Substitutions in a minibinder against a Brachyspira DUF3221 domain-containing protein

The target is a DUF3221 domain-containing protein from Brachyspira, or possibly one domain of it.

Target sequence: MKKLIKPFLTIFILISLIACNNTLNKVKGKTYANEQSASIVAFKGKIAYLMMGGMEIGEVELAAKYKNKLVYVKENIDYYYVFILEGNTLYGRYMPLYQIGYIGGIKNIEIDDSFIPLKLVK

Starting minibinder sequence: MSEEEKIETFLKWIKALLKKNKKAAKYGSKEEKKKAKKALKLLTIFVAIFFDVDEDDEELHKFLFEYAEED

Co-folded model of the target and the binder:
């Protein structure tokens, strides 16, 4: 009994820490779009599906999260797809790998005019 | 704009994308056909997630086929 409690408590704490990231839960199952920018992102959770700037990126996987910021990647592509949630607007862009490293990571990424505003559809 | 109007606007745009890519998949160059087939798969996934159904759902594929043919 007591030996089994320690591993379950550790697992529960890790699950709780992961679940404390409300942004991933907020976007799960939702679609954000901007027709003028030919951009759609649909979130299933750690997996999302992306068209950005008319480019059919396809399936992307969560690589990092911090507060209202999510970073997705696609295998064999040296770009990060960054999403920052503010209310019902999801601000999205892509960034080359070196650019995130240069600025010191996801926590330092801020919304600017390079971001496409994607509106919640459903 | 109401939620229903936002949904209708989005699905109308999806319809246009489906029609464009179905045309490109049939009549395009080799490269255009390849790109169009990838786009059609992705559009199917967008609609599947939008309606919370599996990508393989029979009713989804019937809907996509009929919807893209309406105009």
């Amino acid at each position: 009994m007591k030996k089994l409690i320690k591993p379950f408590l550790t697992i529960f704490i890790l699950i709780s820490l992961i679940a404390c990231n409300n942004t991933l839960n907020k976007v799960k199952g939702k679609t954000y779009a901007n027709e003028q920018s030919a951009s759609i992102v649909a979130f299933k959770g750690k997996i999302a599906y992306l068209m950005m700037g008319g480019m059919e990126i396809g399936e992307v996987e969560l690589a990092a999260k911090y507060k209202n910021k999510l970073v997705y990647v696609k295998e064999n592509i040296d770009y990060y797809y960054v999403f920052i949630l503010e209310g019902n607007t999801l601000y999205g862009r892509y960034m080359p790998l070196y650019q995130i490293g240069y600025i010191g990571g996801i926590k330092n990424i801020e919304i600017d005019d390079s971001f496409i505003p994607l509106k919640l559809v459903k | 704009m109401s939620e229903e109007e936002k949904i209708e606007t989005f699905l109308k745009w999806i319809k246009a994308l489906l029609k464009k890519n179905k045309k490109a998949a049939k009549y395009g160059s080799k490269e255009e056909k390849k790109k169009a087939k990838k786009a059609l798969k992705l559009l199917t996934i967008f609609v599947a997630i939008f309606f919370d159904v599996d990508e393989d759902d029979e009713e989804l594929h019937k809907f996509l086929f009929e919807y893209a043919e309406e105009d």

Every structure described here is modeled, and every statement about binding is a prediction drawn from those models rather than a measurement.

The first mutant changes F to L at position 10, in helix 1 of the binder. Its predicted binding outlook is strongly negative relative to the starting design. F10 rests against target T31, A33, I40 and V121, whereas the leucine mutant cannot be placed reliably on the target. The broad aromatic ring probably covers this largely nonpolar strand surface in a way that a smaller side chain cannot. The starting design remains the current lead.

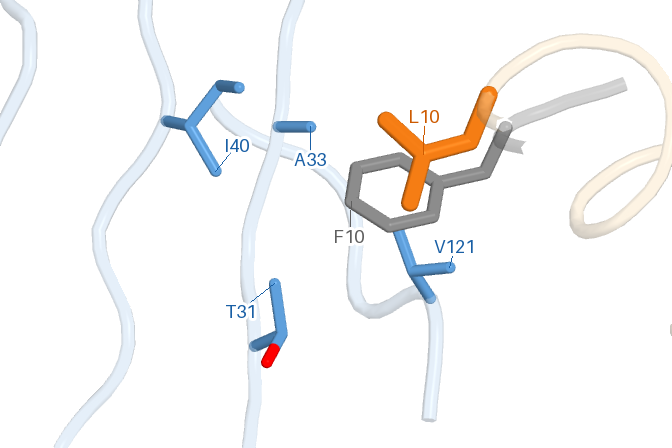
F to L at binder position 10, with the old side chain in gray, the new one in orange and target T31, A33, I40 and V121 in blue. Dashes in these pictures mark polar contacts in a single prediction; a bond that most other predictions lack is treated as absent in the text.

If F to D at position 50, in helix 2, goes ahead, the current lead is expected to remain by far the better binder. F50 lies against target V121 and K122 and makes a backbone hydrogen bond to K122. With aspartate, the model finds no dependable binding arrangement. A likely reason is that a short, charged side chain offers little nonpolar surface and is costly to shield from water.

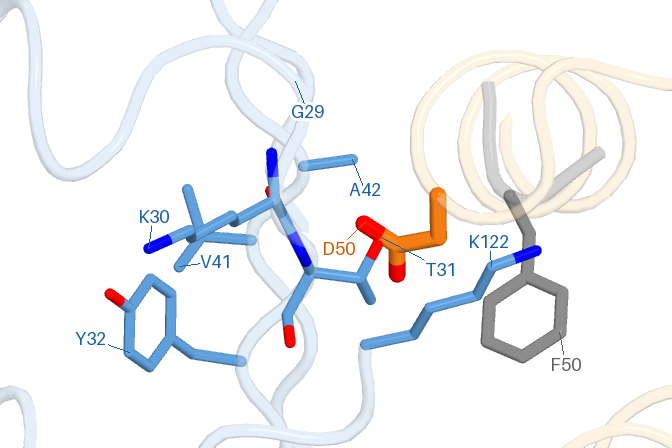
F to D at binder position 50, with the mutant laid onto the earlier design's pose near target T31, A42 and K122.

With K to R at position 6, in helix 1, the binder is predicted to hold the target more tightly. K6 only grazes target V121, but R6 hydrogen bonds to the backbone of target L120, and binder I7 comes into contact with target K122. Arginine's longer reach and additional hydrogen bond donors probably suit the backbone of this strand. This mutant becomes the current lead.

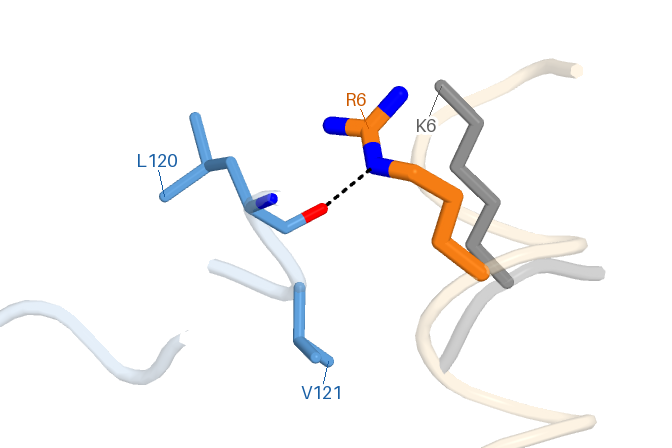
K to R at binder position 6, beside target L120 and V121.

The change of L to I at position 42, in helix 2, seems to hurt predicted binding badly. Both side chains meet target Y49, E56 and G58, so the contacts do not explain the loss. Isoleucine branches closer to the backbone and may fit the same surface less comfortably. L42 is retained.

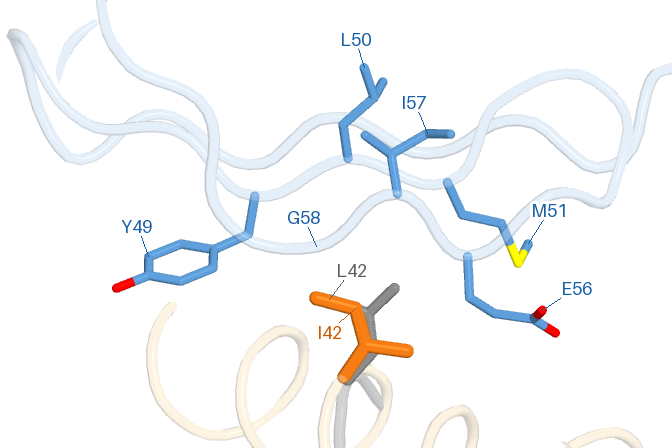
L to I at binder position 42, with target Y49, M51, E56 and G58.

For L to R at position 42, the modeled binding outlook is strongly negative. Where leucine sits against target Y49, E56 and G58, arginine leaves the binder without a well-defined placement. The nearby acidic target E56 is evidently not enough to favor a positive charge. Taken with the isoleucine result, this suggests a preference for leucine's particular nonpolar shape, and the current lead is unchanged.

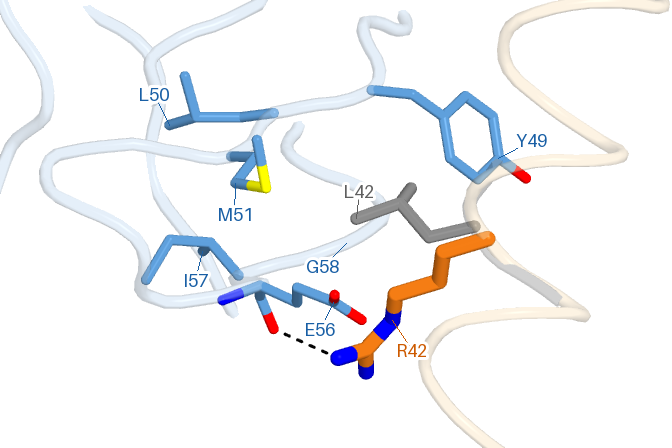
L to R at binder position 42, with target Y49, M51, E56 and G58.

If F to I at position 10 is adopted, the mutant is predicted to bind less well than the current lead. I10 keeps target A33 and V121 and adds E35, but gives up T31 and I40. Elsewhere, binder T9 and L17 gain contacts with target E35 and M51, respectively, while binder I7 loses target K122 and binder W13 loses target N34. As with leucine, an aliphatic side chain seems unable to replace the ring, so F10 stays.

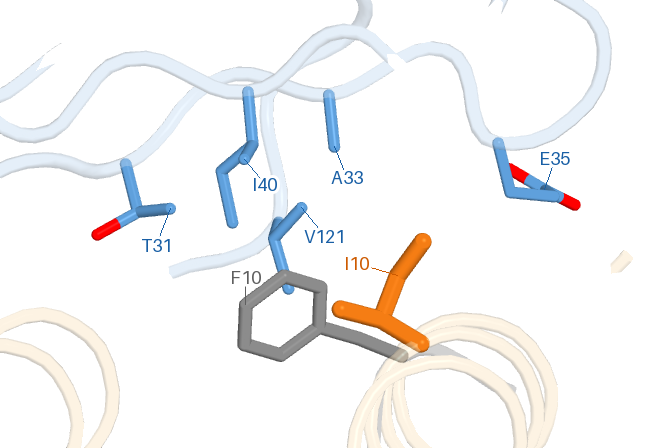
F to I at binder position 10, among target T31, A33, E35, I40 and V121.

With A to R at position 16 in helix 1 and K to R at position 35 in helix 2, the binder appears in the model to bind more tightly. A16 has no consistent partner, whereas R16 forms a salt bridge with target E35. Binder K35 pairs with target E56, but R35 makes no lasting contact in this model. The new bridge is a plausible source of the gain, although neither substitution is tested alone. Both are carried into the current lead.

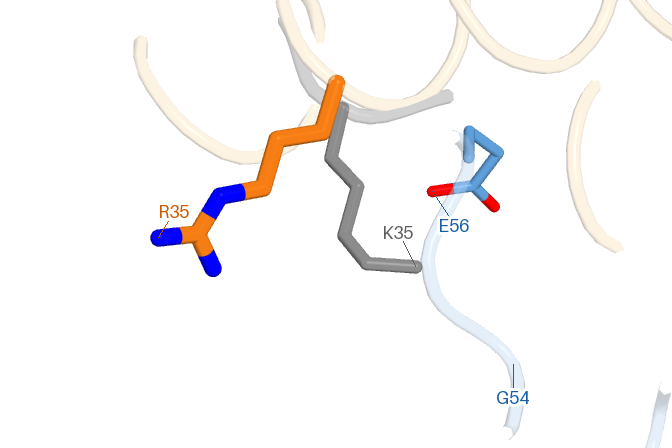
K to R at binder position 35, near target G54 and E56.

Changing F to L at position 46, in helix 2, seems to do considerable harm to computed binding. F46 touches target I40, A42, Y49, L50 and M51, of which leucine reaches only I40 and Y49. A new contact between binder F50 and target T31 does not compensate. The smaller side chain probably leaves this hydrophobic patch underfilled, and F46 is kept.

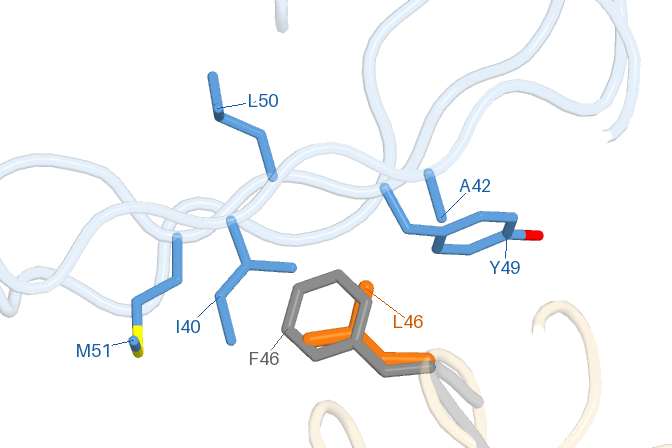
F to L at binder position 46, against target I40, A42, Y49, L50 and M51.

For I to Y at position 49, in helix 2, the predicted binding outlook is strongly negative. Isoleucine nestles against target A42, K44 and Y49. The tyrosine instead contacts target G29, F43 and K44 and hydrogen bonds to the F43 backbone, while binder L42 also loses target Y49. The larger ring appears to be accommodated at the expense of packing around that target residue, a loss the hydrogen bond does not repay. The substitution is dropped.

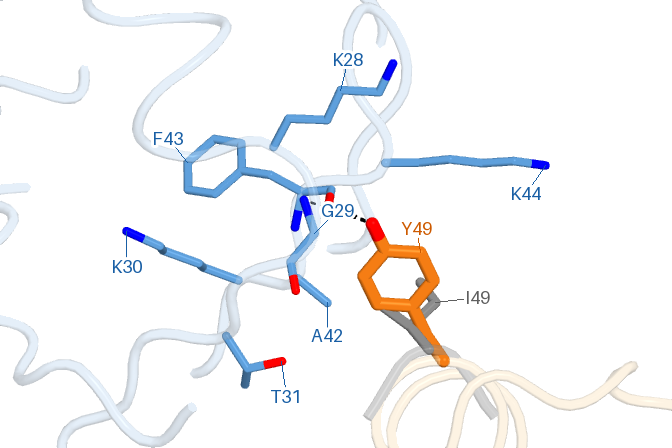
I to Y at binder position 49, with target G29, A42, F43 and K44.

If I to L at position 45, in helix 2, goes ahead, the current lead is expected to stay the better binder. Either residue leans on target Y49, so the contacts offer no explanation. A difference in fit against the ring is possible, and I45 is retained.

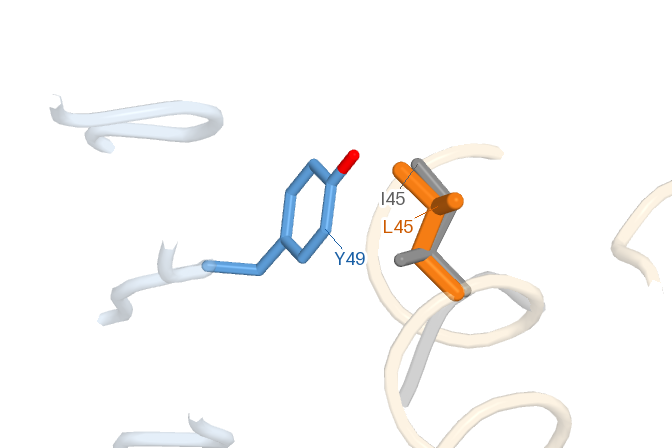
I to L at binder position 45, next to target Y49.

With W to K at position 13, in helix 1, the binder is predicted to bind far less tightly. W13 spans target N34, E35, A38, I40 and M51, and the lysine mutant yields no trustworthy complex. A thin, flexible, charged chain probably cannot replace the wide indole face, even with target E35 nearby as a possible partner. The current lead stands.

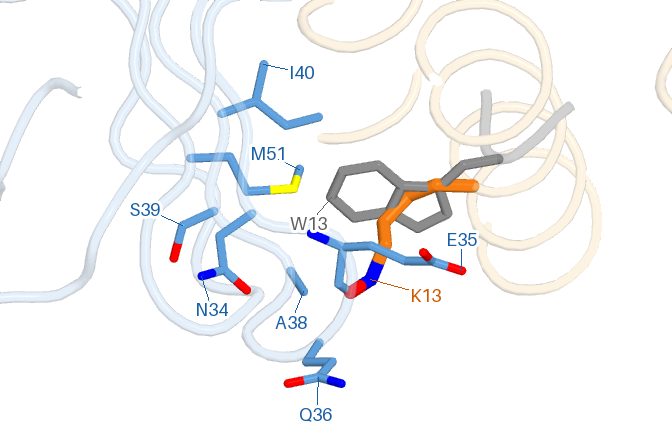
W to K at binder position 13, with target N34, E35, A38, I40 and M51.

The combined change of W to V at position 13 and F to D at position 50 seems to hurt modeled binding severely. In the current lead, W13 covers the target surface around I40 and M51, and F50 meets target V121 and K122. The double mutant has no clear docking arrangement. Valine is much smaller than tryptophan, but aspartate at position 50 is already very damaging alone, so valine's share cannot be separated. Neither substitution is kept.

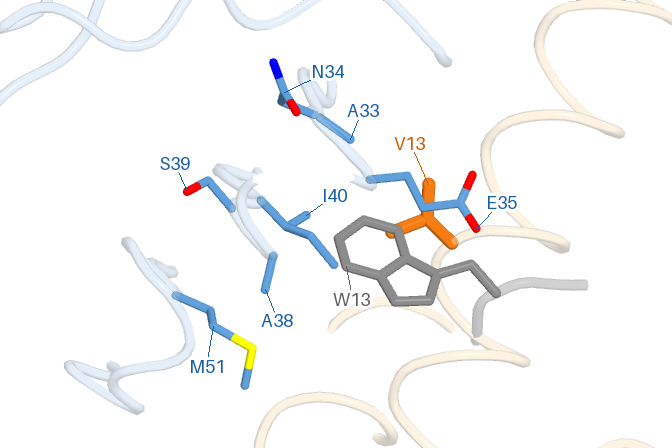
W to V at binder position 13, with target N34, E35, A38, I40 and M51.

For F to Y at position 46, the computed binding outlook is strongly negative. Y46 still rests on target I40, A42 and Y49 and adds hydrogen bonds to the backbone of target I40, Y49 and M51, but it loses phenylalanine's packing against target L50 and M51. Burying the hydroxyl may cost more in crowding and lost hydration than those bonds return. F46 stays, apparently suiting the site in both size and polarity.

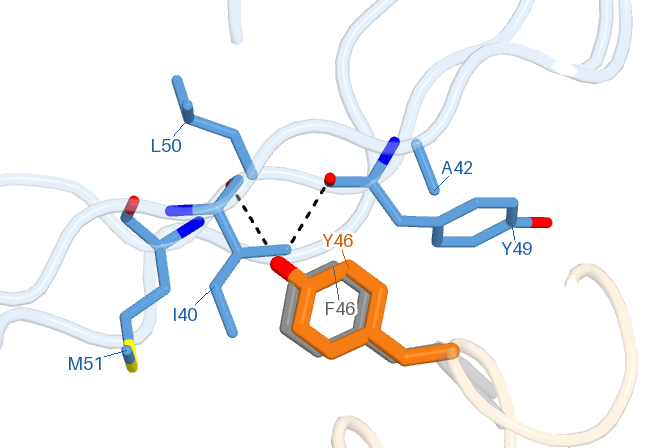
F to Y at binder position 46, against target I40, A42, Y49, L50 and M51.

If F to V at position 50 is adopted, the current lead is predicted to be outperformed. V50 keeps the packing and backbone hydrogen bond with target K122 and exchanges target V121 for T31, which binder F10 no longer touches. Binder E3 now reaches target K122, and binder R6 settles against target L120 and V121. A compact side chain that remains nonpolar, unlike aspartate, may let helix 1 sit closer to the end of the target chain. This mutant becomes the current lead.

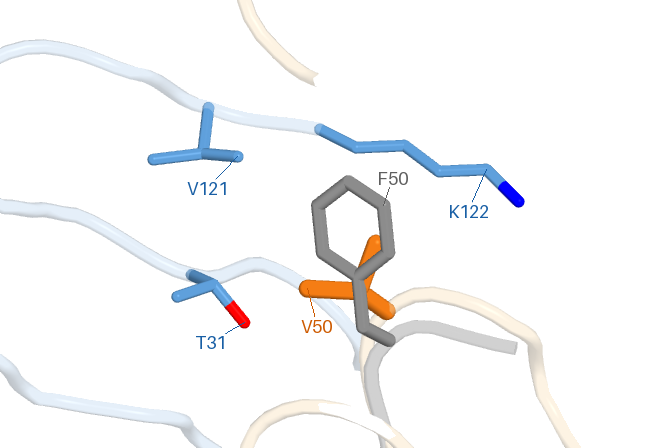
F to V at binder position 50, beside target T31, V121 and K122.

With L to M at position 17 in helix 1 and A to I at position 39 in helix 2, the binder appears in the model to bind about as tightly. L17 brushes target M51, and M17 only skims target I40 and M51. Position 39 contacts target E56 with either side chain. Binder R35 gains packing against target E56, and target M51 gains binder L42 but loses binder W13. These shifts may be minor or may cancel, and the pair is not carried forward.

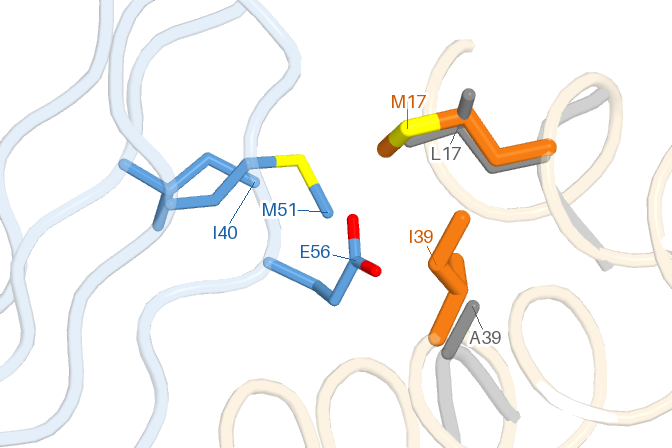
L to M at binder position 17 and A to I at position 39, with target I40, M51 and E56.

The change of I to R at position 7, in helix 1, seems to hurt predicted binding. Both residues lie against target K122, and binder V50 even gains a contact with target V121, so lost contacts do not account for the result. Placing a positive charge beside the target lysine may be unfavorable. I7 is retained.

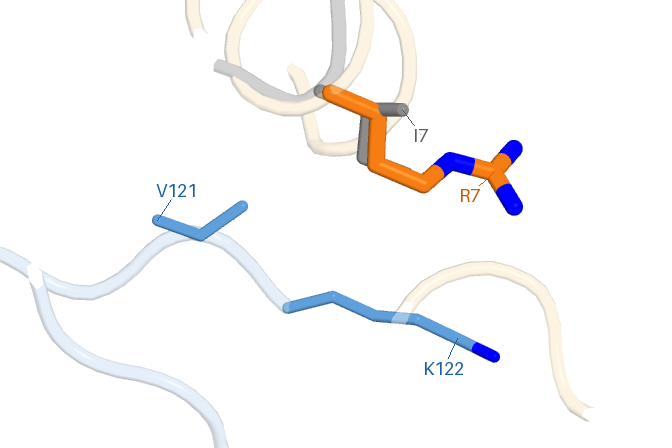
I to R at binder position 7, near target V121 and K122.

For I to W at position 49, the modeled binding outlook is negative. Tryptophan keeps target A42 and K44 but loses target Y49, and neighboring binder V50 no longer packs against target T31 and K122. Both aromatic replacements thus give up target Y49, which suggests that this site suits a compact branched residue. The current lead is unchanged.

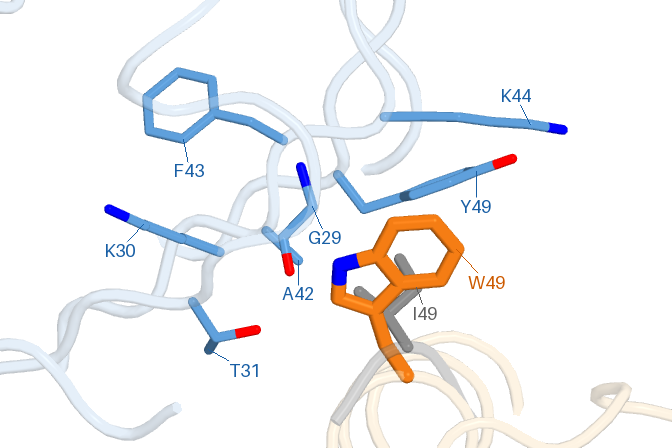
I to W at binder position 49, with target T31, A42, K44 and Y49.

If R to E at position 6 goes ahead, the current lead is expected to be much the better binder. R6 lies along target L120 and V121 and hydrogen bonds to the backbone of both, whereas the glutamate mutant cannot be positioned with confidence. A carboxylate cannot donate hydrogen bonds to backbone carbonyls, which may explain why it fares poorly where arginine improves on lysine. R6 stays.

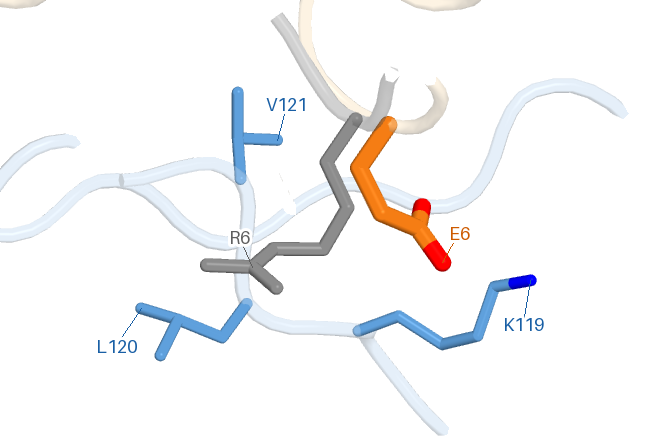
R to E at binder position 6, with target K119, L120 and V121.

The best design overall carries K to R at position 6, A to R at position 16, K to R at position 35 and F to V at position 50. It is predicted to bind far better than the starting design, and its interface is modeled with confidence. In this complex, binder R35 does form a salt bridge with target E56, although that pairing varies between models.

Final minibinder sequence: MSEEERIETFLKWIKRLLKKNKKAAKYGSKEEKKRAKKALKLLTIFVAIVFDVDEDDEELHKFLFEYAEED

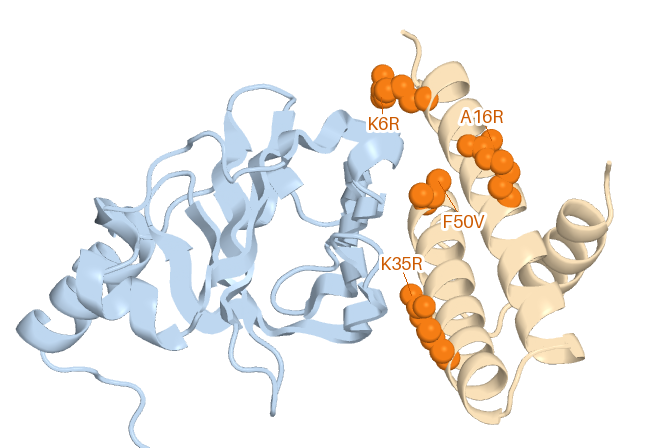
The final complex, with the target in pale blue, the binder in pale orange and the side chains that differ from the start as orange spheres.

For this target, the predictions favor two binder helices that lay closely fitted nonpolar side chains across the target's strands. Binder F10, W13 and F46 form an aromatic core around target I40, extending to target A33, A42, M51 and V121. Binder L42, I45 and I49 surround target Y49, and shape seems to matter enough that even exchanging leucine and isoleucine at position 42 or 45 is unfavorable. Near target K122, the models prefer valine to phenylalanine at binder position 50 and isoleucine to arginine at position 7.

At the edges, the predictions favor arginine at binder position 6, where it hydrogen bonds to the backbone of target L120 and V121. They also favor arginines at positions 16 and 35, tested only together, facing target E35 and E56. They argue against shrinking the core aromatics, adding a hydroxyl at position 46, placing a bulky ring at position 49 or making position 6 acidic. The charged residues tried at positions 7, 13, 42 and 50 are likewise disfavored. In these models, new polar contacts accompany gains when they are added at the rim and the nonpolar core stays in place.